# Mutations in a nanobody designed against a molybdopterin synthase subunit

The target is the molybdopterin synthase sulfur carrier subunit from Lichtheimia.

Target sequence: MSVQVLYFAGAHDITHIKSEEIAIPPSQSAWTLEALINQLVQKYGDELAKLFEQCMFAVNMEAIDKENTRHVILKPGDEIGIIPPVSGG

Starting nanobody, numbered sequentially along the chain: QVQLQESGGGLVQAGGSLRLSCAASGTIGSIKVAGWYRQAPGKERELVAGILIAPYIKYADSVKGRFTISRDNAKNTVYLQMNSLKPEDTAVYYCAVSTRPYGIRPKYFDYWGQGTQVTVSS

Predicted starting complex, target first:
Amino acid sequence: MSVQVLYFAGAHDITHIKSEEIAIPPSQSAWTLEALINQLVQKYGDELAKLFEQCMFAVNMEAIDKENTRHVILKPGDEIGIIPPVSGG
Amino acid sequence: QVQLQESGGGLVQAGGSLRLSCAASGTIGSIKVAGWYRQAPGKERELVAGILIAPYIKYADSVKGRFTISRDNAKNTVYLQMNSLKPEDTAVYYCAVSTRPYGIRPKYFDYWGQGTQVTVSS
Repeated sequence: MSVQVLYFAGAHDITHIKSEEIAIPPSQSAWTLEALINQLVQKYGDELAKLFEQCMFAVNMEAIDKENTRHVILKPGDEIGIIPPVSGG
Repeated sequence: QVQLQESGGGLVQAGGSLRLSCAASGTIGSIKVAGWYRQAPGKERELVAGILIAPYIKYADSVKGRFTISRDNAKNTVYLQMNSLKPEDTAVYYCAVSTRPYGIRPKYFDYWGQGTQVTVSS
């Protein structure tokens, strides 16, 4: 069981892939968007962590406020968008 | 004031194609979110395709591989190319746009068209 993470714009420049599937940890009954974000930072390092300060995150194409990431429970099949700021505006 | 006008609907045989256009008139800023919804008789309005921020696009499962959403920001126009049409695609199709990237659910759209009928005969 997994979720799919999509990397747009500058996020793709850091990961060098447009998307990846990330397995839901079998020992967690409630895996949050915050936990996923922290896992990605561990995987890709400080460059991604810095980008995440400016990113919009979406779950199933709905934008999630950064203070709410710890409250969003991820489910199998969820799609997470990593969307850096749109340049020019 | 901004007005959305859909065009390109009509009657088509199964297996055929249609291209819907949705032109924004008036002064509108940069479109961030665009979508096509449809409503068949006796059913609730459903998302067909949406663009949250290019190139982040979602399609309903029933139309993947057959429909393509696109937009031309220079013309403030949103398109839906519909190929391999089936009778179950029969519905009124609505375009919607927003200049804010909050999501593709109906409540996030600032502007809606009046709808265009698509009828697919068997």

All structures and binding effects described here are predicted by computation, not measured.

## I57M+K58P

With I57M+K58P, predicted binding is reduced relative to the starting design. In the nanobody's CDR2, Lys58 rests against the target's Met61, which Ile57 only grazes. The mutant cannot be placed reliably on the target. Proline may distort the backbone here, although either mutation could be responsible.

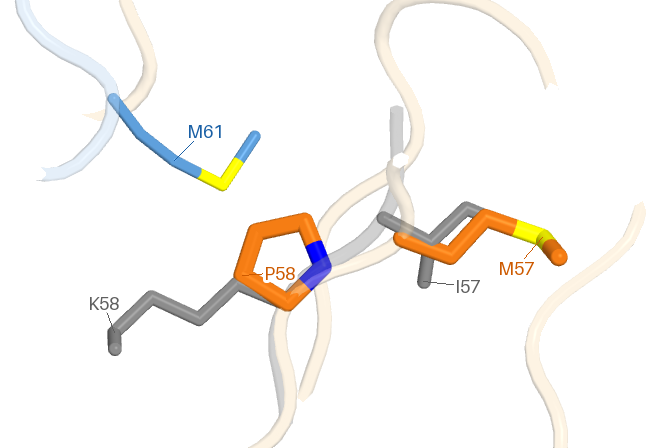
I57M+K58P overlaid on the earlier pose near target Met61, with old side chains gray, new ones orange and target residues blue. The close-ups each come from a single predicted structure, whose polar contacts are dashed; only those that persist from model to model count as bonds in the text.

## K32Y+R105G

The calculation disfavors K32Y+R105G. Lys32 in CDR1 only brushes the target's Val86, whereas Arg105 in CDR3 forms a salt bridge with the target's Glu62. No dependable binding mode emerges for the mutant. Losing that charge pair is a plausible cause, but the tyrosine may also contribute.

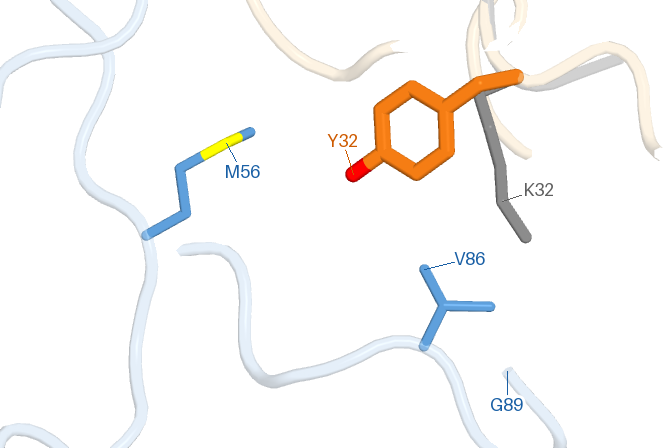
K32Y overlaid on the earlier pose, with target Met56, Val86 and Gly89.

## P55D

P55D is predicted to stabilize the complex and becomes the running best. Pro55 in CDR2 lies against the target's Phe8, while the aspartate scarcely reaches it. The contacts therefore do not explain the gain; a more flexible, polar residue may simply suit the loop.

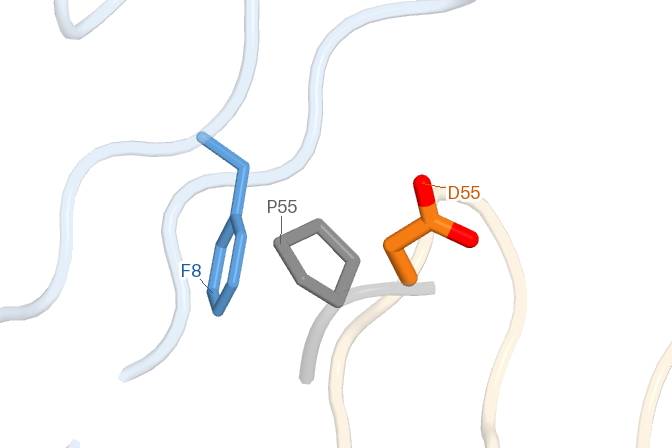
P55D beside target Phe8.

## G103L

G103L makes the nanobody much less likely to bind, by the model. Gly103 in CDR3 makes only glancing contact with the target's Met61 and Glu62, and with leucine the pose becomes uncertain. The loop may need the small size or backbone freedom of glycine.

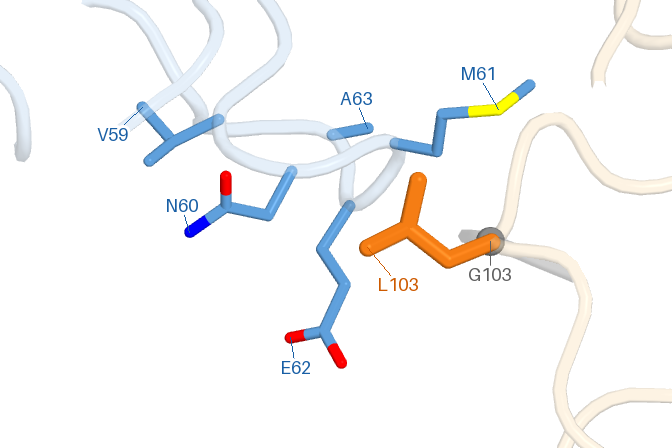
G103L overlaid on the earlier pose, with target Val59 through Ala63.

## P101V+Y102K

Predicted binding is improved by P101V+Y102K, and both CDR3 mutations are carried forward. Valine keeps the proline's contact with the target's Met56, and lysine keeps the tyrosine's backbone-to-backbone hydrogen bond with the target's Ala63, a bond that needs no particular side chain. The nanobody's Leu52, meanwhile, loses touch with Met56. These contacts reveal neither the source of the gain nor which mutation supplies it.

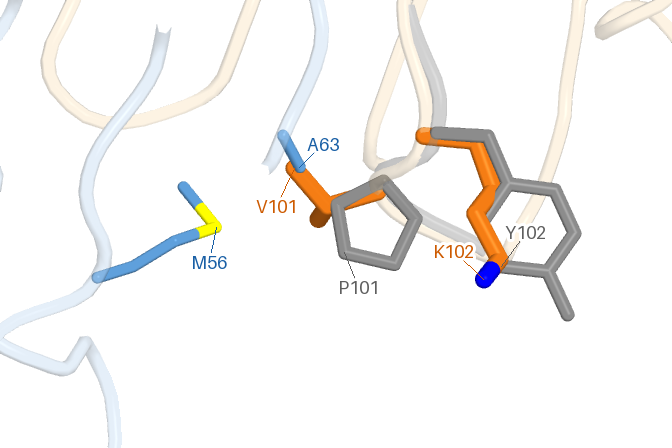
P101V+Y102K with target Met56 and Ala63.

## Y56F+I57V

Y56F+I57V is predicted to be harmful. Tyr56 in CDR2 covers the target's Leu6, Phe8, Met61, Gly81 and Ile83, and both touches and hydrogen-bonds to Glu79. Phenylalanine retains much of this surface and adds the target's Ala58, but loses Glu79 and Ile83. Valine, like Ile57, only skims Met61. The smaller ring may fill this largely hydrophobic patch less well, though its effect is not isolated.

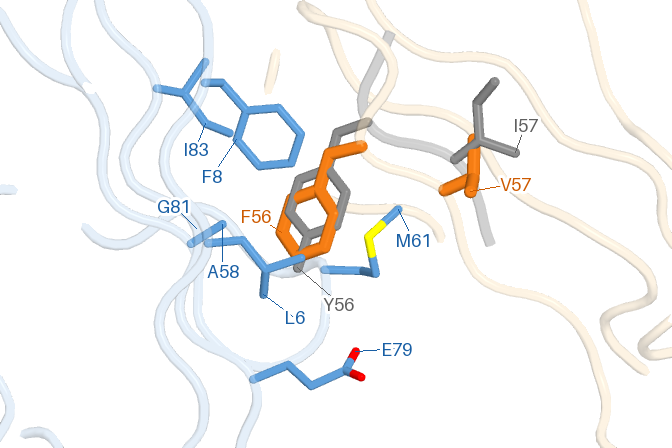
Y56F+I57V with target Leu6, Phe8, Met61, Glu79 and Ile83.

## Y56F+R105G

The calculation strongly disfavors Y56F+R105G. The mutations remove the side-chain groups that bond to the target's Glu79 and Glu62, and the model no longer settles on a pose. Since Y56F fares less badly when paired with I57V, the loss of Arg105 probably adds to the damage.

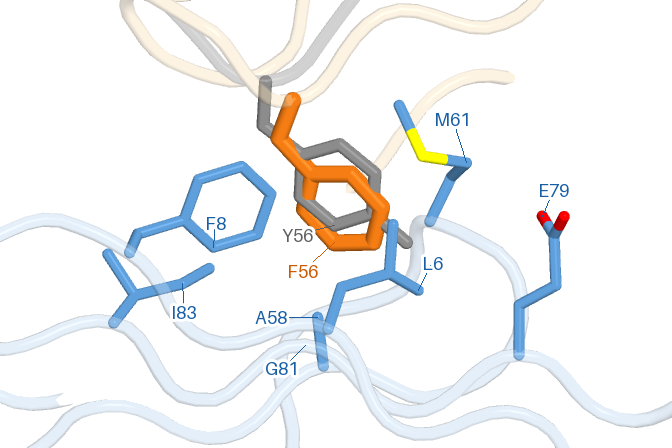
Y56F with target Leu6, Phe8, Met61, Glu79 and Ile83.

## G103F

G103F is predicted to destabilize the complex severely. A bulky ring replaces the glycine that skirts the target's Met61 and Glu62, and no trustworthy pose results. Together with G103L, this suggests that the position cannot accommodate a large side chain.

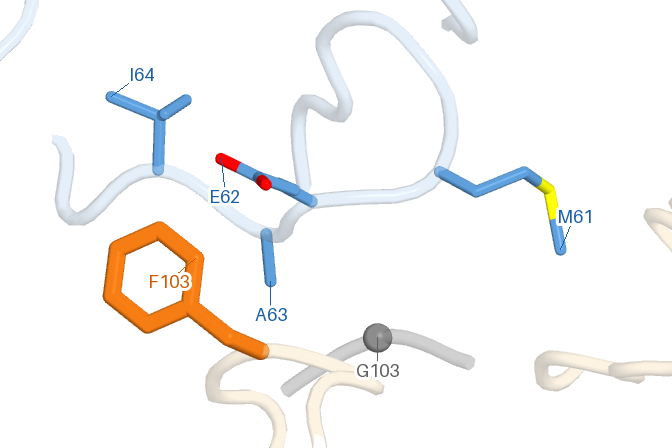
G103F with target Met61 through Ile64.

## L52R+Y56R

With L52R+Y56R, predicted binding is greatly reduced. Leu52 in CDR2 leans on the target's Met61, and Tyr56 spans the neighboring hydrophobic patch; the double mutant has no well-defined placement. Burying two positive charges on this surface is probably costly, even with the target's Glu79 nearby.

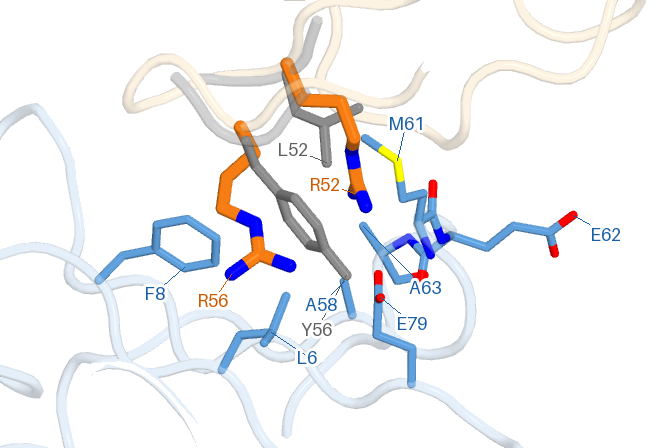
L52R+Y56R overlaid on the earlier pose, with target Leu6, Phe8, Met61 and Glu79.

## I104T

The model finds I104T far less likely to bind than the running best. Ile104 in CDR3 sits against the target's Met61, whereas the threonine mutant cannot be positioned with confidence. Threonine is also β-branched, but smaller and polar, so hydrophobic bulk appears to matter here.

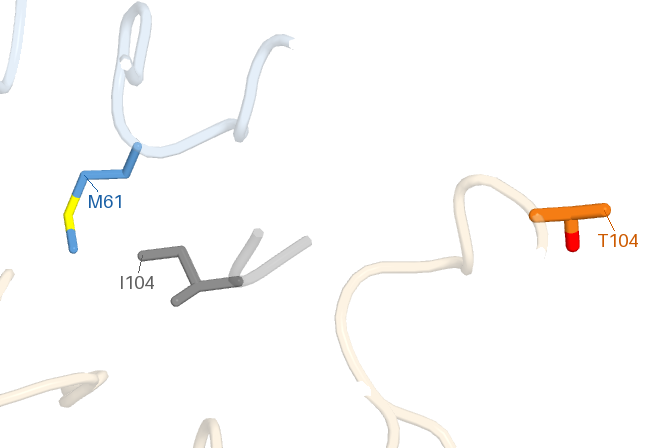
I104T overlaid on the earlier pose beside target Met61.

## D55Y

D55Y is disfavored by the calculation. Where Asp55 hardly meets the target's Phe8, tyrosine contacts Phe8, Ile83 and Val86 and hydrogen-bonds to the backbone of Pro84. However, the nanobody's Ile53 loses its contact with Ile83, so the ring may be competing with a neighbor. As with proline, more contact at this position does not mean better predicted binding.

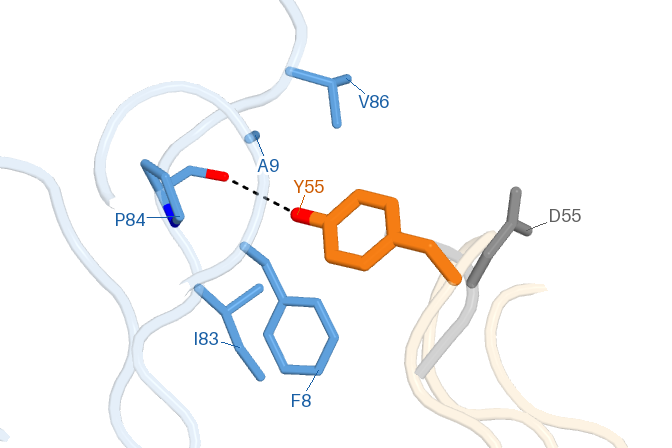
D55Y with target Phe8, Ile83, Pro84 and Val86.

## V33T+A54P

V33T+A54P is predicted to be helpful and becomes the running best. Position 33 in CDR1 has no persistent contact with the target before or after, and proline at position 54 in CDR2 gives up the alanine's contact with the target's Phe8. The contacts do not account for the gain. Proline might stiffen the loop in a useful shape, but the threonine could equally be responsible.

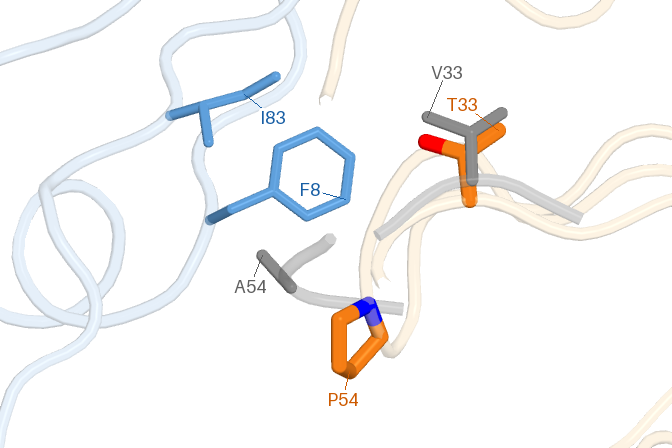
V33T+A54P with target Phe8 and Ile83.

## K102Y+Y108I

K102Y+Y108I is predicted to be very harmful. The restored Tyr102 preserves the backbone hydrogen bond with the target's Ala63. Tyr108 in CDR3 lies against the target's Glu62 and hydrogen-bonds to it, whereas isoleucine is nonpolar and almost out of contact. Poorer coverage of Glu62 may explain the decline, but so may the reversal of an earlier mutation.

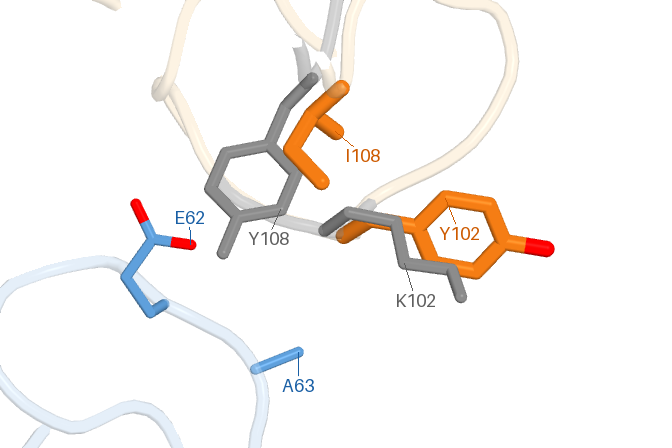
K102Y+Y108I with target Glu62 and Ala63.

## Y108H

Predicted binding is essentially unchanged by Y108H, and the running best keeps Tyr108. Histidine still rests on the target's Glu62 but lacks the hydrogen bond. That bond thus seems dispensable, at least while a ring remains against the glutamate.

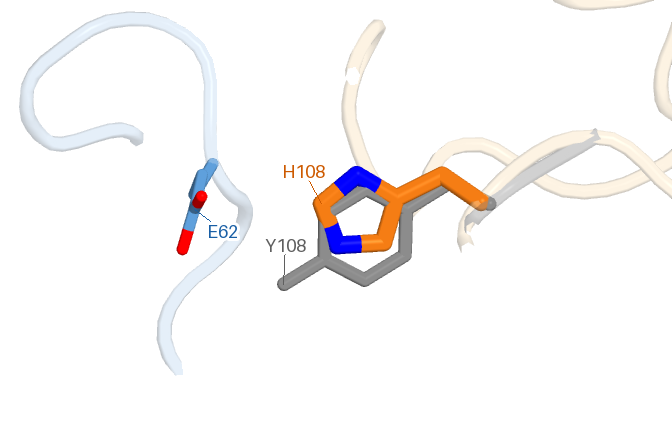
Y108H beside target Glu62.

## Y56W

Y56W makes the nanobody more likely to bind, by the model, and is carried forward. Tryptophan gives up the contact and hydrogen bond with the target's Glu79, but keeps Leu6, Phe8, Met61, Gly81 and Ile83 and adds Ala58. Broader hydrophobic coverage apparently outweighs the polar bond. Phenylalanine, which lacks both that bond and the extra size, would have no such compensation.

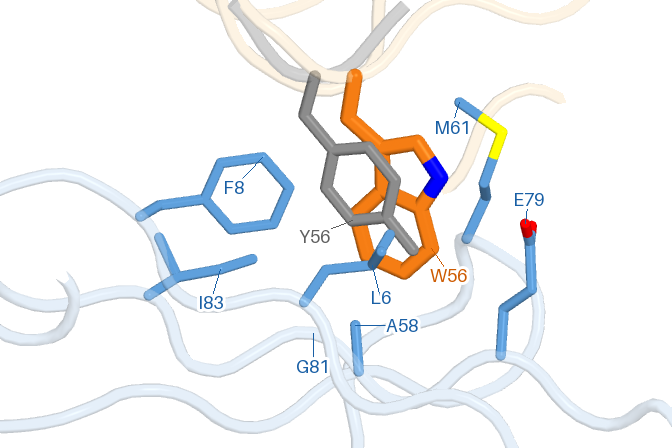
Y56W with target Leu6, Phe8, Ala58, Met61, Glu79, Gly81 and Ile83.

## W56F+R105G

W56F+R105G is predicted to destabilize the complex greatly. Phenylalanine no longer reaches the target's Leu6 or Ala58, and glycine abolishes the salt bridge with Glu62. Elsewhere in the nanobody, Asp55 loses contact with Phe8 and Tyr108 loses its hydrogen bond to Glu62. A new backbone hydrogen bond between Ile104 and the target's Met61 evidently does not compensate. Both loops seem to loosen their hold, and neither mutation can be blamed alone.

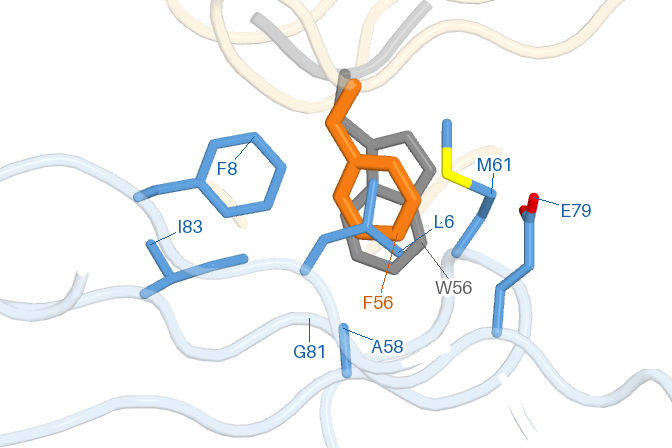
W56F with target Leu6, Phe8, Ala58, Met61 and Ile83.

## The resulting design and what the predictions favor

The best design overall carries V33T+A54P+P55D+Y56W+P101V+Y102K. Its interface is modelled with confidence, and its predicted binding is greatly improved over the start.

Final sequence: QVQLQESGGGLVQAGGSLRLSCAASGTIGSIKTAGWYRQAPGKERELVAGILIPDWIKYADSVKGRFTISRDNAKNTVYLQMNSLKPEDTAVYYCAVSTRVKGIRPKYFDYWGQGTQVTVSS

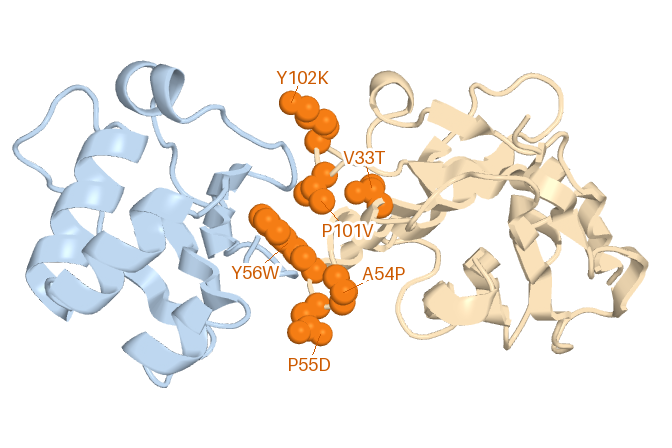
The final complex, with the target pale blue, the nanobody pale orange and side chains that differ from the start as orange spheres.

The predictions favor a large aromatic residue, preferably tryptophan, at nanobody position 56, covering the target's strand residues Leu6, Phe8, Ala58, Gly81 and Ile83, with Ile53 alongside. The target's loop residue Met61 is surrounded by the nanobody's Leu52, Trp56, Lys58 and Ile104, and appears to want nonpolar surface. Its neighbor Glu62 is best met by Arg105 and a ring at position 108, either tyrosine or histidine. Val101 covers the target's Met56, while the backbone of Lys102 bonds to Ala63. Aspartate is preferred at position 55, and Thr33 and Pro54 are supported only as a pair.

The calculations argue against bulk at position 103, threonine at 104, tyrosine at 55 and arginines at 52 and 56 together. Every design containing Phe56 or Gly105 is also disfavored, although neither is tested alone. Extra contacts are not sufficient in themselves: this target appears to reward filling its hydrophobic patch while preserving the fit of CDR3 around Met61 and Glu62.